# Mutations in a minibinder against a Tox-MPTase3 domain

The binder covers a mostly helical face of the Tox-MPTase3 domain-containing protein from Crenothrix sp. D3. Lysine, arginine and tyrosine side chains line one end of this face, serine, glutamine and valines continue it, and a short stretch of strand lies alongside.

Target sequence: MKFSIADRATYPKLYRYIRYSMPQVATVGTIINNLQTYGSLSATQSRHALAWGNNPLIIITPLSTGQCGVPAANGCFRAASPDQIEIALDRALEFENGDAAATELTSSGRSVYVVGTTILHELCHWGRQLNGKPYTGIGEEGVDFEVATYGRNVG

The 80-residue starting design: DDDDDDDDDDEEEEESMFQYAEELIKELKQNPDNEAVRQDLFFILIFLLQYYDKNGDTIDDEMTERFRKIFRAIIKYFIL

The predicted pose of the binder on its target:
């Protein structure tokens, strides 16, 4: 994944999470398998996307007032911009500030970061576009990924 | 050439990694039940171990001791 120099300065905690923590998600077999099932990503493609310095580019943008075709979204993938995924500004700020809303419980009662679950959700749409399996535009693949991984839709 | 702002600078990468690990340890001290922070700290531990394995010959004694302090602090939260 990539993050712009301006966004690294604005969101230093999220930057370190994307750069140092997200690559280690590739060691989690359940996540890699679900990225393959729901995102059409091979294990090699998932490791490449999760590694620092490769596509997609992470963009922070307002998504709370219908900018992604729904009333509020945690993230967005746009087929017209296939090399990037978007994270909602309010979710990025919650993570940056350590707010209670930055974490949610899985169906099994485990705590997870909303920004982490959102990035992996949007990777499903990115991965389907990358592999010529068109994105449906309603985010069902990302919801199916979250249900399979966390037992529920997170955030 | 002016590389002090370059994100590929190994000295800045080392300091940034250690600062993030220390921040997560501080968050766990304040809220030991935060499993998301605990899982993130485990991911950072994996990263630091891989980094040290690749670059151990280039890391000085000061940084080695900082790594050892972080490793001991992390293990405390996974043994309890």
């Amino acid at each position: 994944m990539k993050f712009s120099i301006a966004d690294r300065a604005t969101y230093p905690k999220l930057y370190r999470y994307i750069r140092y923590s997200m690559p280690q998600v590739a060691t989690v077999g359940t996540i890699i398998n679900n990225l393959q099932t729901y995102g059409s990503l091979s294990a090699t493609q998932s490791r490449h996307a999760l590694a620092w310095g490769n596509n997609p580019l992470i963009i922070i943008t307002p998504l709370s007032t219908g900018q992604c075709g729904v009333p509020a979204a945690n993230g967005c993938f746009r087929a017209a911009s296939p090399d990037q995924i978007e994270i909602a500004l309010d979710r990025a700020l919650e993570f940056e500030n350590g707010d209670a809303a930055a974490t949610e419980l899985t169906s099994s009662g485990r705590s997870v970061y909303v920004v982490g679950t959102t990035i992996l959700h949007e990777l499903c749409h990115w991965g389907r576009q990358l592999n010529g399996k068109p994105y449906t535009g309603i985010g069902e693949e990302g919801v199916d990924f979250e249900v399979a991984t966390y037992g529920r839709n997170v955030g | 050439d002016d590389d002090d702002d370059d994100d590929d600078d190994d000295e800045e990468e080392e300091e940034s990694m250690f600062q993030y690990a220390e921040e997560l340890i501080k968050e766990l001290k304040q809220n030991p039940d935060n499993e998301a922070v605990r899982q993130d700290l485990f991911f950072i531990l994996i990263f630091l171990l891989q980094y040290y394995d690749k670059n151990g010959d280039t890391i000085d004694d000061e940084m080695t001791e900082r790594f050892r302090k972080i490793f001991r602090a992390i293990i405390k939260y996974f043994i309890l």

The binder has an acidic N-terminal tail and three helices. Helix 1 faces target Lys13, Arg16, Arg19 and Tyr20, while helix 2 runs from the target strand at Ser111 to Tyr113 across Ser21 and Gln24. Every structure here, and every gain, loss or lack of change in binding, is computed rather than measured.

1. Q19N+E35M+V37I sends computed binding sharply down from the starting design. Binder Gln19 had hydrogen-bonded to target Arg16, and Glu35 to the backbone of target Ser111, while Val37 only grazed target Tyr113. Asparagine may be too short to keep the first bond, and methionine is ill suited to the second, but the variant has no reliable placement in which to check this.

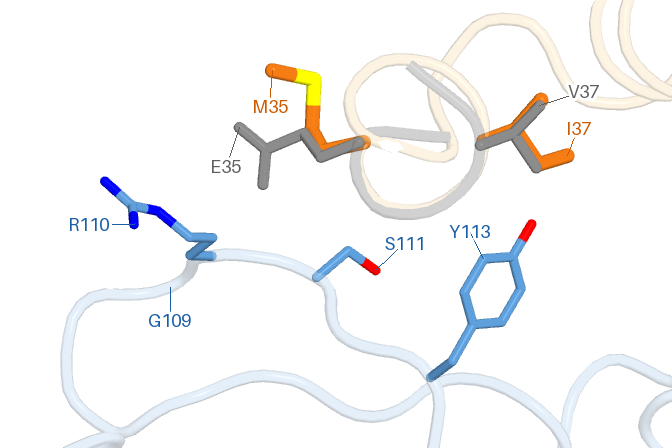
E35M and V37I beside target Gly109, Arg110, Ser111 and Tyr113, with old side chains in gray, new ones in orange and target residues in blue. Only one of the repeated predictions is pictured each time, with dashes for its possible hydrogen bonds; the text follows the consensus of the predictions, so the two can differ.

2. A36P is predicted to bind far more weakly. In helix 2, Ala36 nestles against target Ser111, Val112 and Tyr113 and shares a main-chain hydrogen bond with Ser111. Proline adds a ring and removes the amide hydrogen, either of which could spoil so close an approach. The model cannot settle on a bound structure.

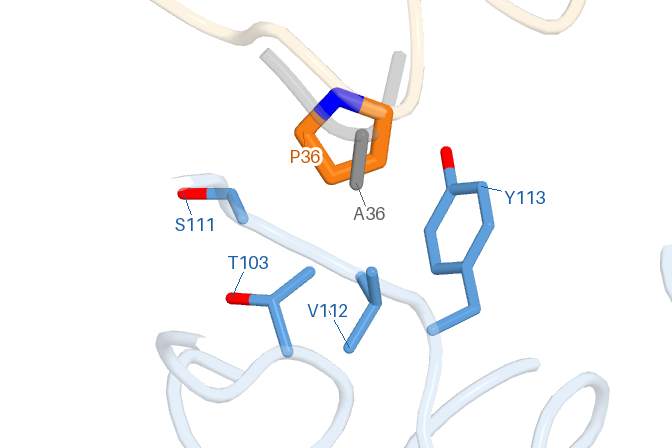
A36P with target Thr103, Ser111, Val112 and Tyr113.

3. With E13V+I44R the design is much less likely to bind, by the model, and its position is uncertain. The mutations remove binder Glu13, which forms a salt bridge with target Arg19, and Ile44, which rests on target Tyr20 and Ser21. A long cation in a packed site on this basic face is a plausible problem, though the trial does not separate the two changes.

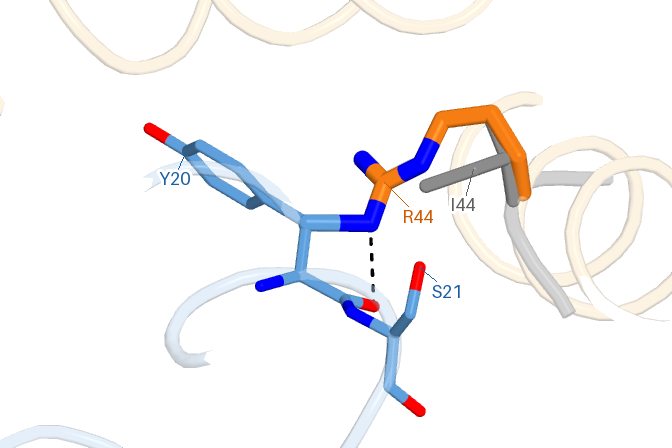
I44R with target Tyr20 and Ser21.

4. M17I+Y20Q is predicted to be strongly deleterious. In helix 1, Met17 lies against target Tyr20, and the binder's own Tyr20 lies against target Arg16 and Tyr17. Glutamine lacks the broad aromatic face that suits those neighbours, which may be the cost, but no dependable complex emerges to show it.

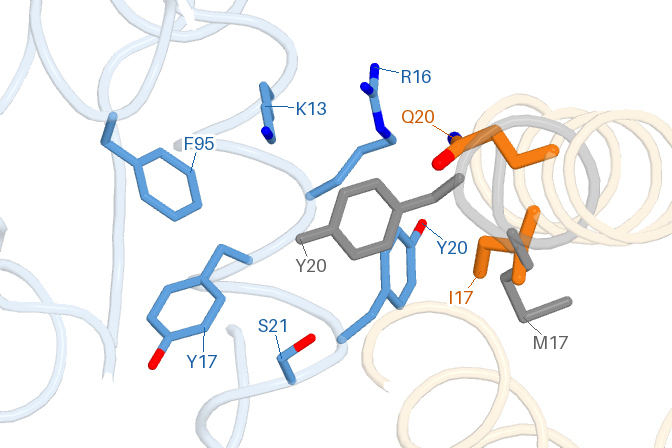
Y20Q and M17I among target Lys13, Arg16, Tyr17, Tyr20, Ser21 and Phe95.

5. A73R raises computed binding greatly and becomes the best design so far. Position 73 is in helix 3, and neither alanine nor arginine keeps any contact with the target. Elsewhere, binder Asp40 gains a hydrogen bond to target Tyr113, and Glu35 stops packing against target Ser111. These small shifts do not explain so large a gain.

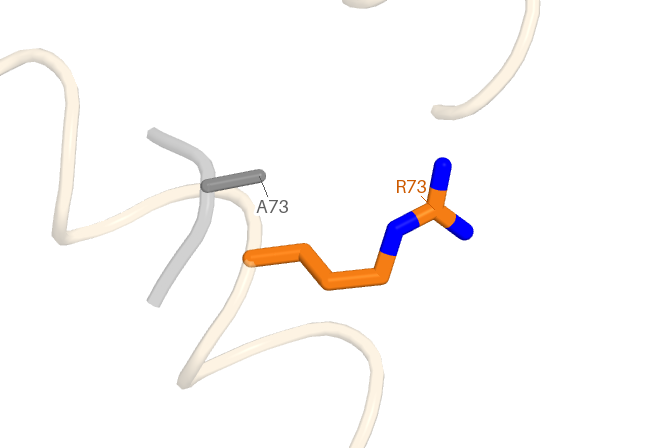
A73R, with no target residue near enough to be drawn.

6. E23K+D40I, added to the A73R design, is predicted to impair binding severely and leaves no trustworthy docking. Binder Glu23 had touched target Lys13, so lysine there would bring like charges together. Asp40 had sat against target Tyr17 and Tyr113, hydrogen-bonding to Ser21 and Tyr113, and an isoleucine side chain can make no such bonds. Either change could be responsible.

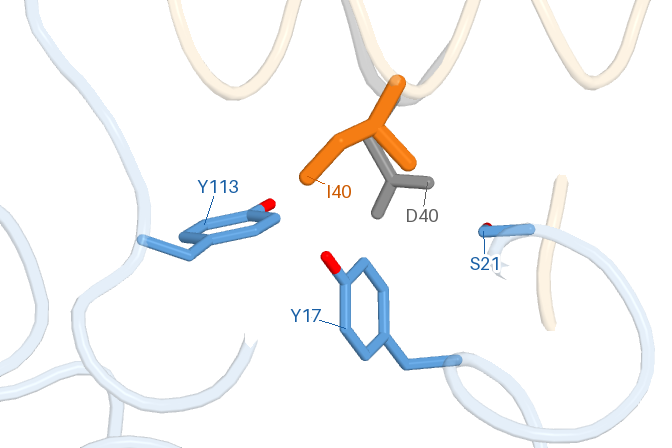
D40I laid onto the earlier design's pose, with target Tyr17, Ser21 and Tyr113.

7. Computed binding falls steeply with E35Q+D40E+F47L, and the binder's placement is unresolved. Each of these helix 2 mutations looks conservative. Glutamine could in principle keep the bond from position 35 to the target Ser111 backbone, but Glu40 may overreach target Ser21 and Tyr113, and Leu47 gives up the ring that covered target Tyr20 and Gln24.

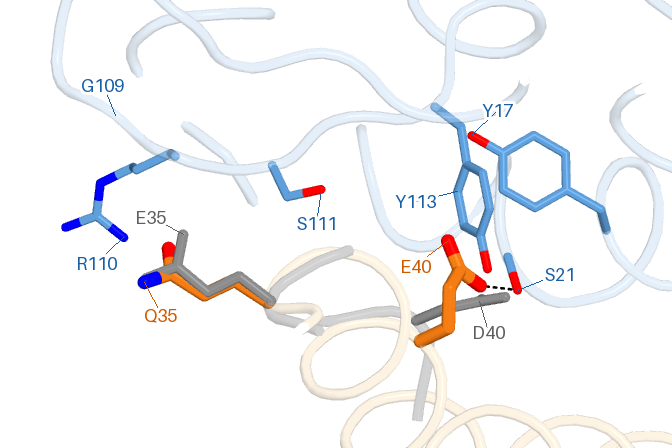
D40E and E35Q with target Tyr17, Ser21, Gly109, Arg110, Ser111 and Tyr113.

8. A36V+F47Y is predicted to bind much more weakly. Val36 keeps alanine's side-chain neighbours and also reaches target Thr103, while Tyr47 stays on target Tyr20 but leaves Gln24. Binder Asp40 loses its hydrogen bond to target Tyr113. New salt bridges, from binder Glu23 to target Arg16 and from Glu35 to target Arg110, do not compensate. The added bulk may shift the seating of helix 2.

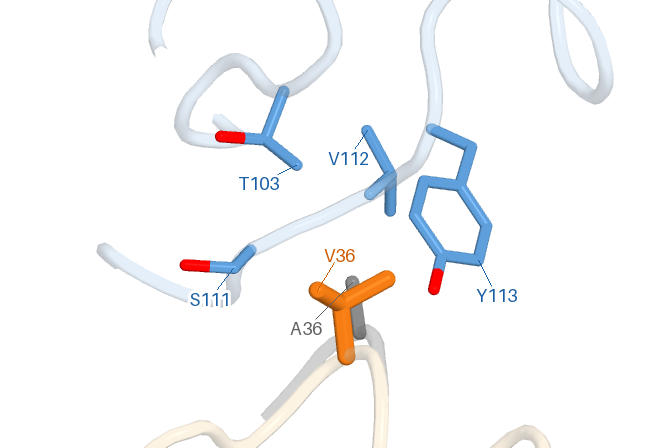
A36V with target Thr103, Ser111, Val112 and Tyr113.

9. F43T is predicted to be highly deleterious. From the middle of helix 2, Phe43 spans target Ser21, Gln24, Val25 and Val28, whereas threonine reaches neither valine. Binder Ile46 and Gln50 also let go of target Gln24, and Ser16 loses its hydrogen bond to target Arg16. The large nonpolar ring therefore seems both to cover the valines and to hold its neighbours in position.

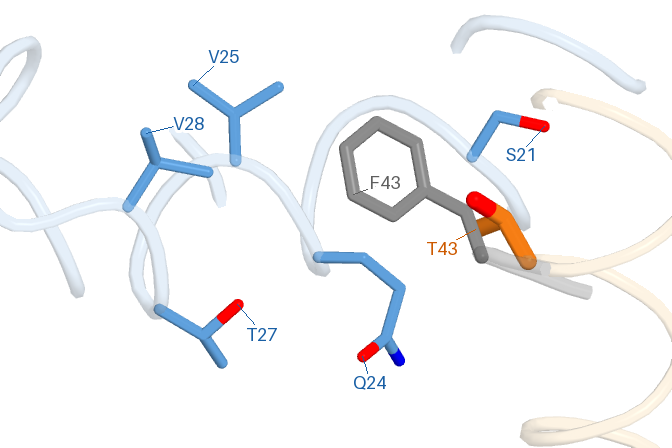
F43T with target Ser21, Gln24, Val25, Thr27 and Val28.

10. S16D+Y20R+F47V makes binding far less likely, by the model, and yields no well-defined complex. Binder Ser16 had hydrogen-bonded to target Arg16 and Tyr20, partners that aspartate could reasonably suit. The likelier liabilities are an arginine replacing the binder ring that lay against target Arg16, and a valine offering less cover for target Tyr20 and Gln24, although neither is tested alone.

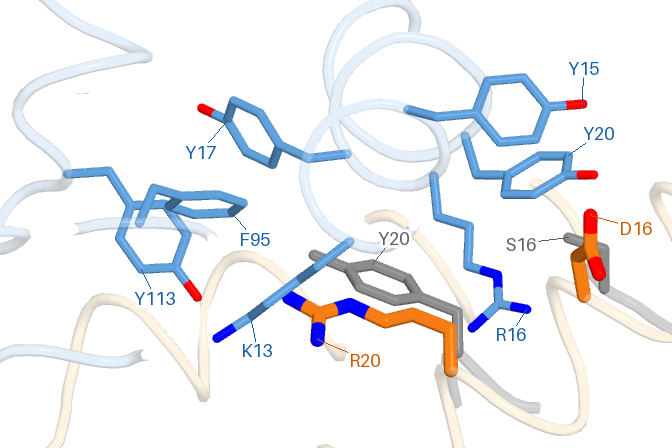
Y20R and S16D laid onto the earlier design's pose, with target Lys13, Tyr15, Arg16, Tyr17, Tyr20, Phe95 and Tyr113.

11. D8M+E13V is predicted to improve binding, and both mutations join A73R in the best design so far. In the tail, Asp8 had no stable partner, but Met8 leans on target Tyr15. Val13 gives up glutamate's salt bridge to target Arg19 and now only brushes Arg19 and Tyr20. The new nonpolar contact may outweigh that loss. Since E13V is tolerated here, I44R becomes the stronger suspect in trial 3.

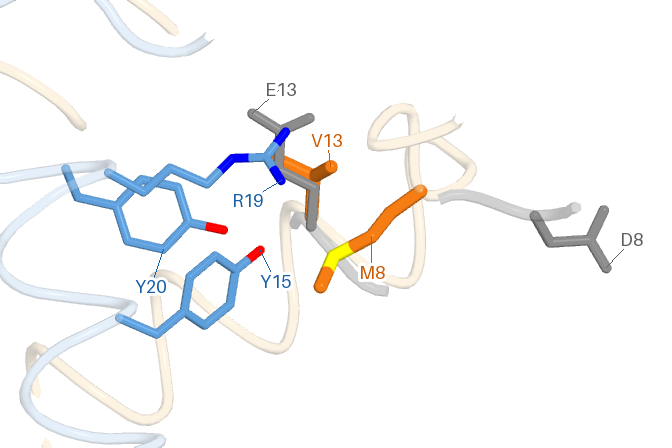
E13V and D8M with target Tyr15, Arg19 and Tyr20.

12. With S16D+A36P, computed binding goes a long way down. Asp16 keeps serine's hydrogen bond to target Tyr20 and adds a salt bridge to target Arg16, which looks favorable. Pro36, however, loses the main-chain bond to target Ser111 and the contact with Val112, and binder Asp40 no longer bonds to target Tyr113. Given trial 2, proline probably accounts for the damage.

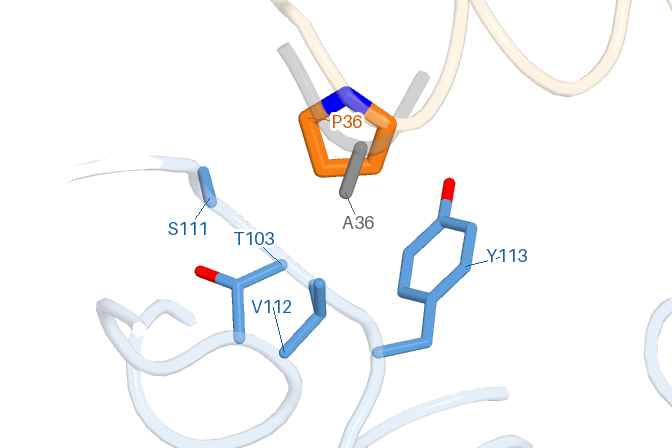
A36P beside target Thr103, Ser111, Val112 and Tyr113.

13. D5I+S16D+D40N is predicted to bind more tightly, and all three mutations are carried forward. Ile5 gives a previously unengaged tail position a contact with target Gly53, and Asp16 again pairs with target Arg16. Asn40, much the same shape as aspartate, stays against target Tyr17 and Tyr113 and keeps the hydrogen bond to Ser21, though not the one to Tyr113. Binder Tyr20 also trades target Tyr17 for target Tyr20 and a hydrogen bond to Ser21. The gain cannot be assigned to any one mutation.

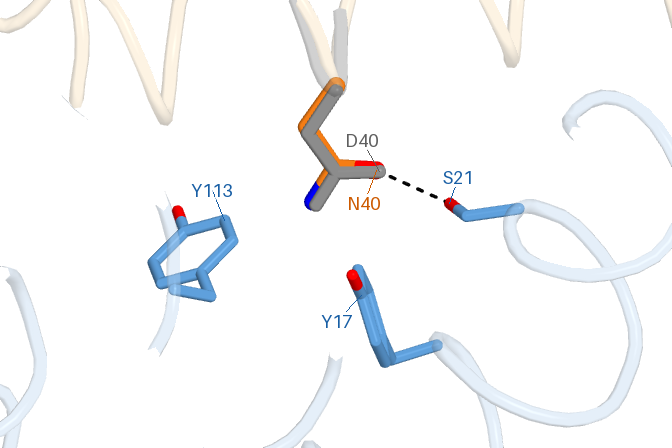
D40N with target Tyr17, Ser21 and Tyr113.

14. A36P, alone on this new background, is predicted to impair binding. Proline retains the contacts with target Ser111, Val112 and Tyr113 and adds Thr103, but binder Asn40 comes away from target Tyr113. Ala36 shows no main-chain hydrogen bond in this background, so losing that bond cannot be the whole explanation. Crowding against the strand would fit both the proline and the valine results.

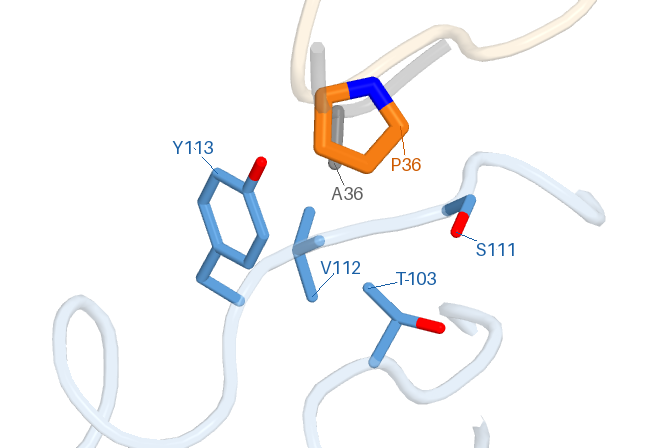
A36P near target Thr103, Ser111, Val112 and Tyr113.

15. E27D+L49R is predicted to be roughly neutral and is not kept. In helix 1, the shorter Asp27 no longer forms the salt bridge that glutamate made with target Lys13, and position 49 in helix 2 has no lasting target contact before or after. That salt bridge appears to contribute little, as is common for charge pairs exposed to water.

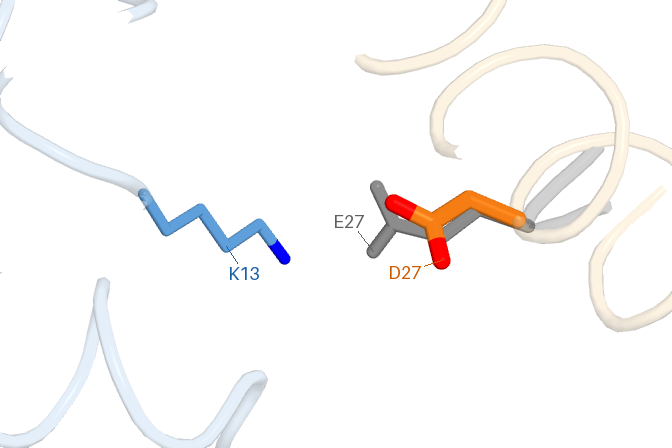
E27D with target Lys13.

16. D16G+I46V+Q50I lowers computed binding drastically, and the model finds no convincing arrangement. Glycine removes the side chain that engaged target Arg16 and Tyr20, and may also loosen helix 1. At target Gln24, Val46 offers less packing surface than isoleucine, and Ile50 cannot replace glutamine's hydrogen bond. Both helices are affected, so the blame cannot be apportioned.

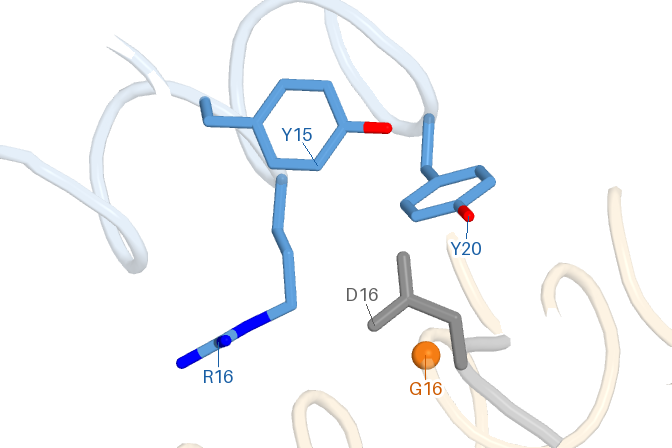
D16G with target Tyr15, Arg16 and Tyr20.

17. E14M+A36P is much less likely to bind, by the model. Binder position 14 stays clear of the target with either side chain. Pro36 loses target Val112, and further along helix 2, Asn40, Ile46 and Phe47 part from target Tyr113, Gln24 and Tyr20 respectively. This suggests that a poor fit at position 36 can disturb the length of the helix.

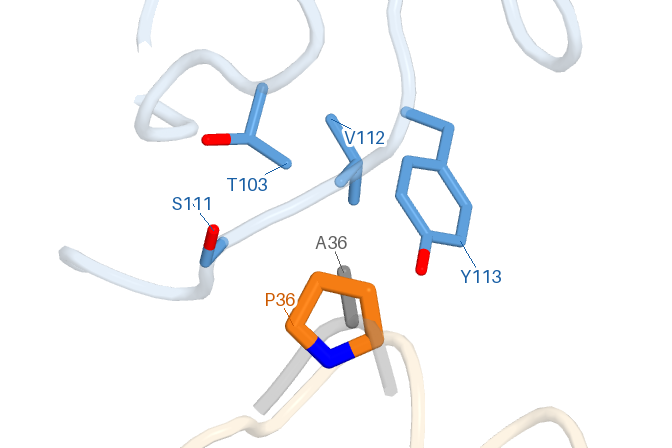
A36P alongside target Thr103, Ser111, Val112 and Tyr113.

18. M17I+E27D+F47A leaves computed binding about where it was, and the best design so far stands. Ile17 touches target Tyr20 as methionine did, Asp27 again drops the bridge to target Lys13, and Ala47 keeps target Gln24 while losing Tyr20. A ring at 47 thus seems dispensable, at least in this background. That turns suspicion toward the accompanying mutations in trials 7 and 10, just as tolerance of M17I points to Y20Q in trial 4.

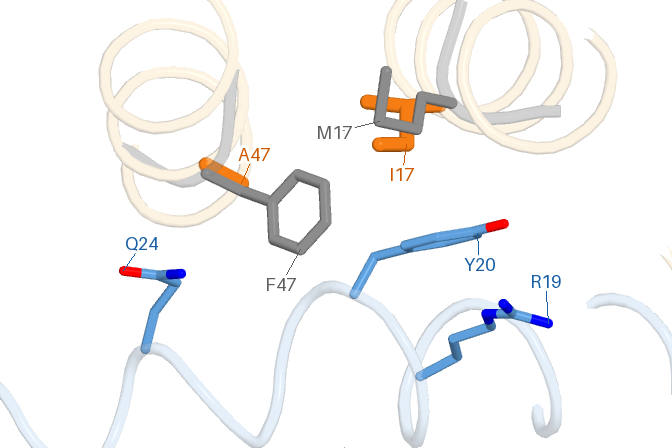
F47A and M17I with target Arg19, Tyr20 and Gln24.

The best design overall is that of trial 13, which carries D5I+D8M+E13V+S16D+D40N+A73R. It is predicted to bind far more tightly than the start, and its interface is modelled with confidence.

Final sequence: DDDDIDDMDDEEVEEDMFQYAEELIKELKQNPDNEAVRQNLFFILIFLLQYYDKNGDTIDDEMTERFRKIFRRIIKYFIL

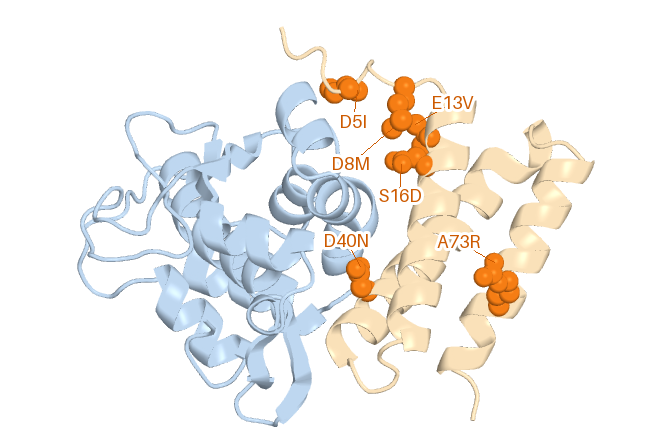
The whole final complex, with the target in pale blue, the binder in pale orange and the side chains that differ from the start as orange spheres.

The predictions favor a binder whose helix 2 sits closely on this target. That means a small residue, alanine, at 36 against the target strand, and a large nonpolar ring at 43 over target Val25 and Val28. These two preferences rest on single mutations. Combined mutations also point to a short polar side chain at 40, aspartate or asparagine, that bonds to target Ser21, and to keeping Ile46 and Gln50 around target Gln24.

On helix 1, the favored design has aspartate at 16 and tyrosine at 20, both engaging target Arg16. Its tail places Ile5 on target Gly53 and pairs Asp7 with target Arg8 and Arg19, although the Met8 contact of trial 11 is not evident in the final interface. Binder Arg73 is favored for reasons the contacts do not reveal, while positions 17, 27, 47 and 49 allow some latitude. The predictions argue most clearly against proline at 36 and shrinking Phe43, and more tentatively against valine at 36, a longer or nonpolar residue at 40, losing the ring at 20, and positive charge at binder positions 20, 23 or 44 on this already basic face.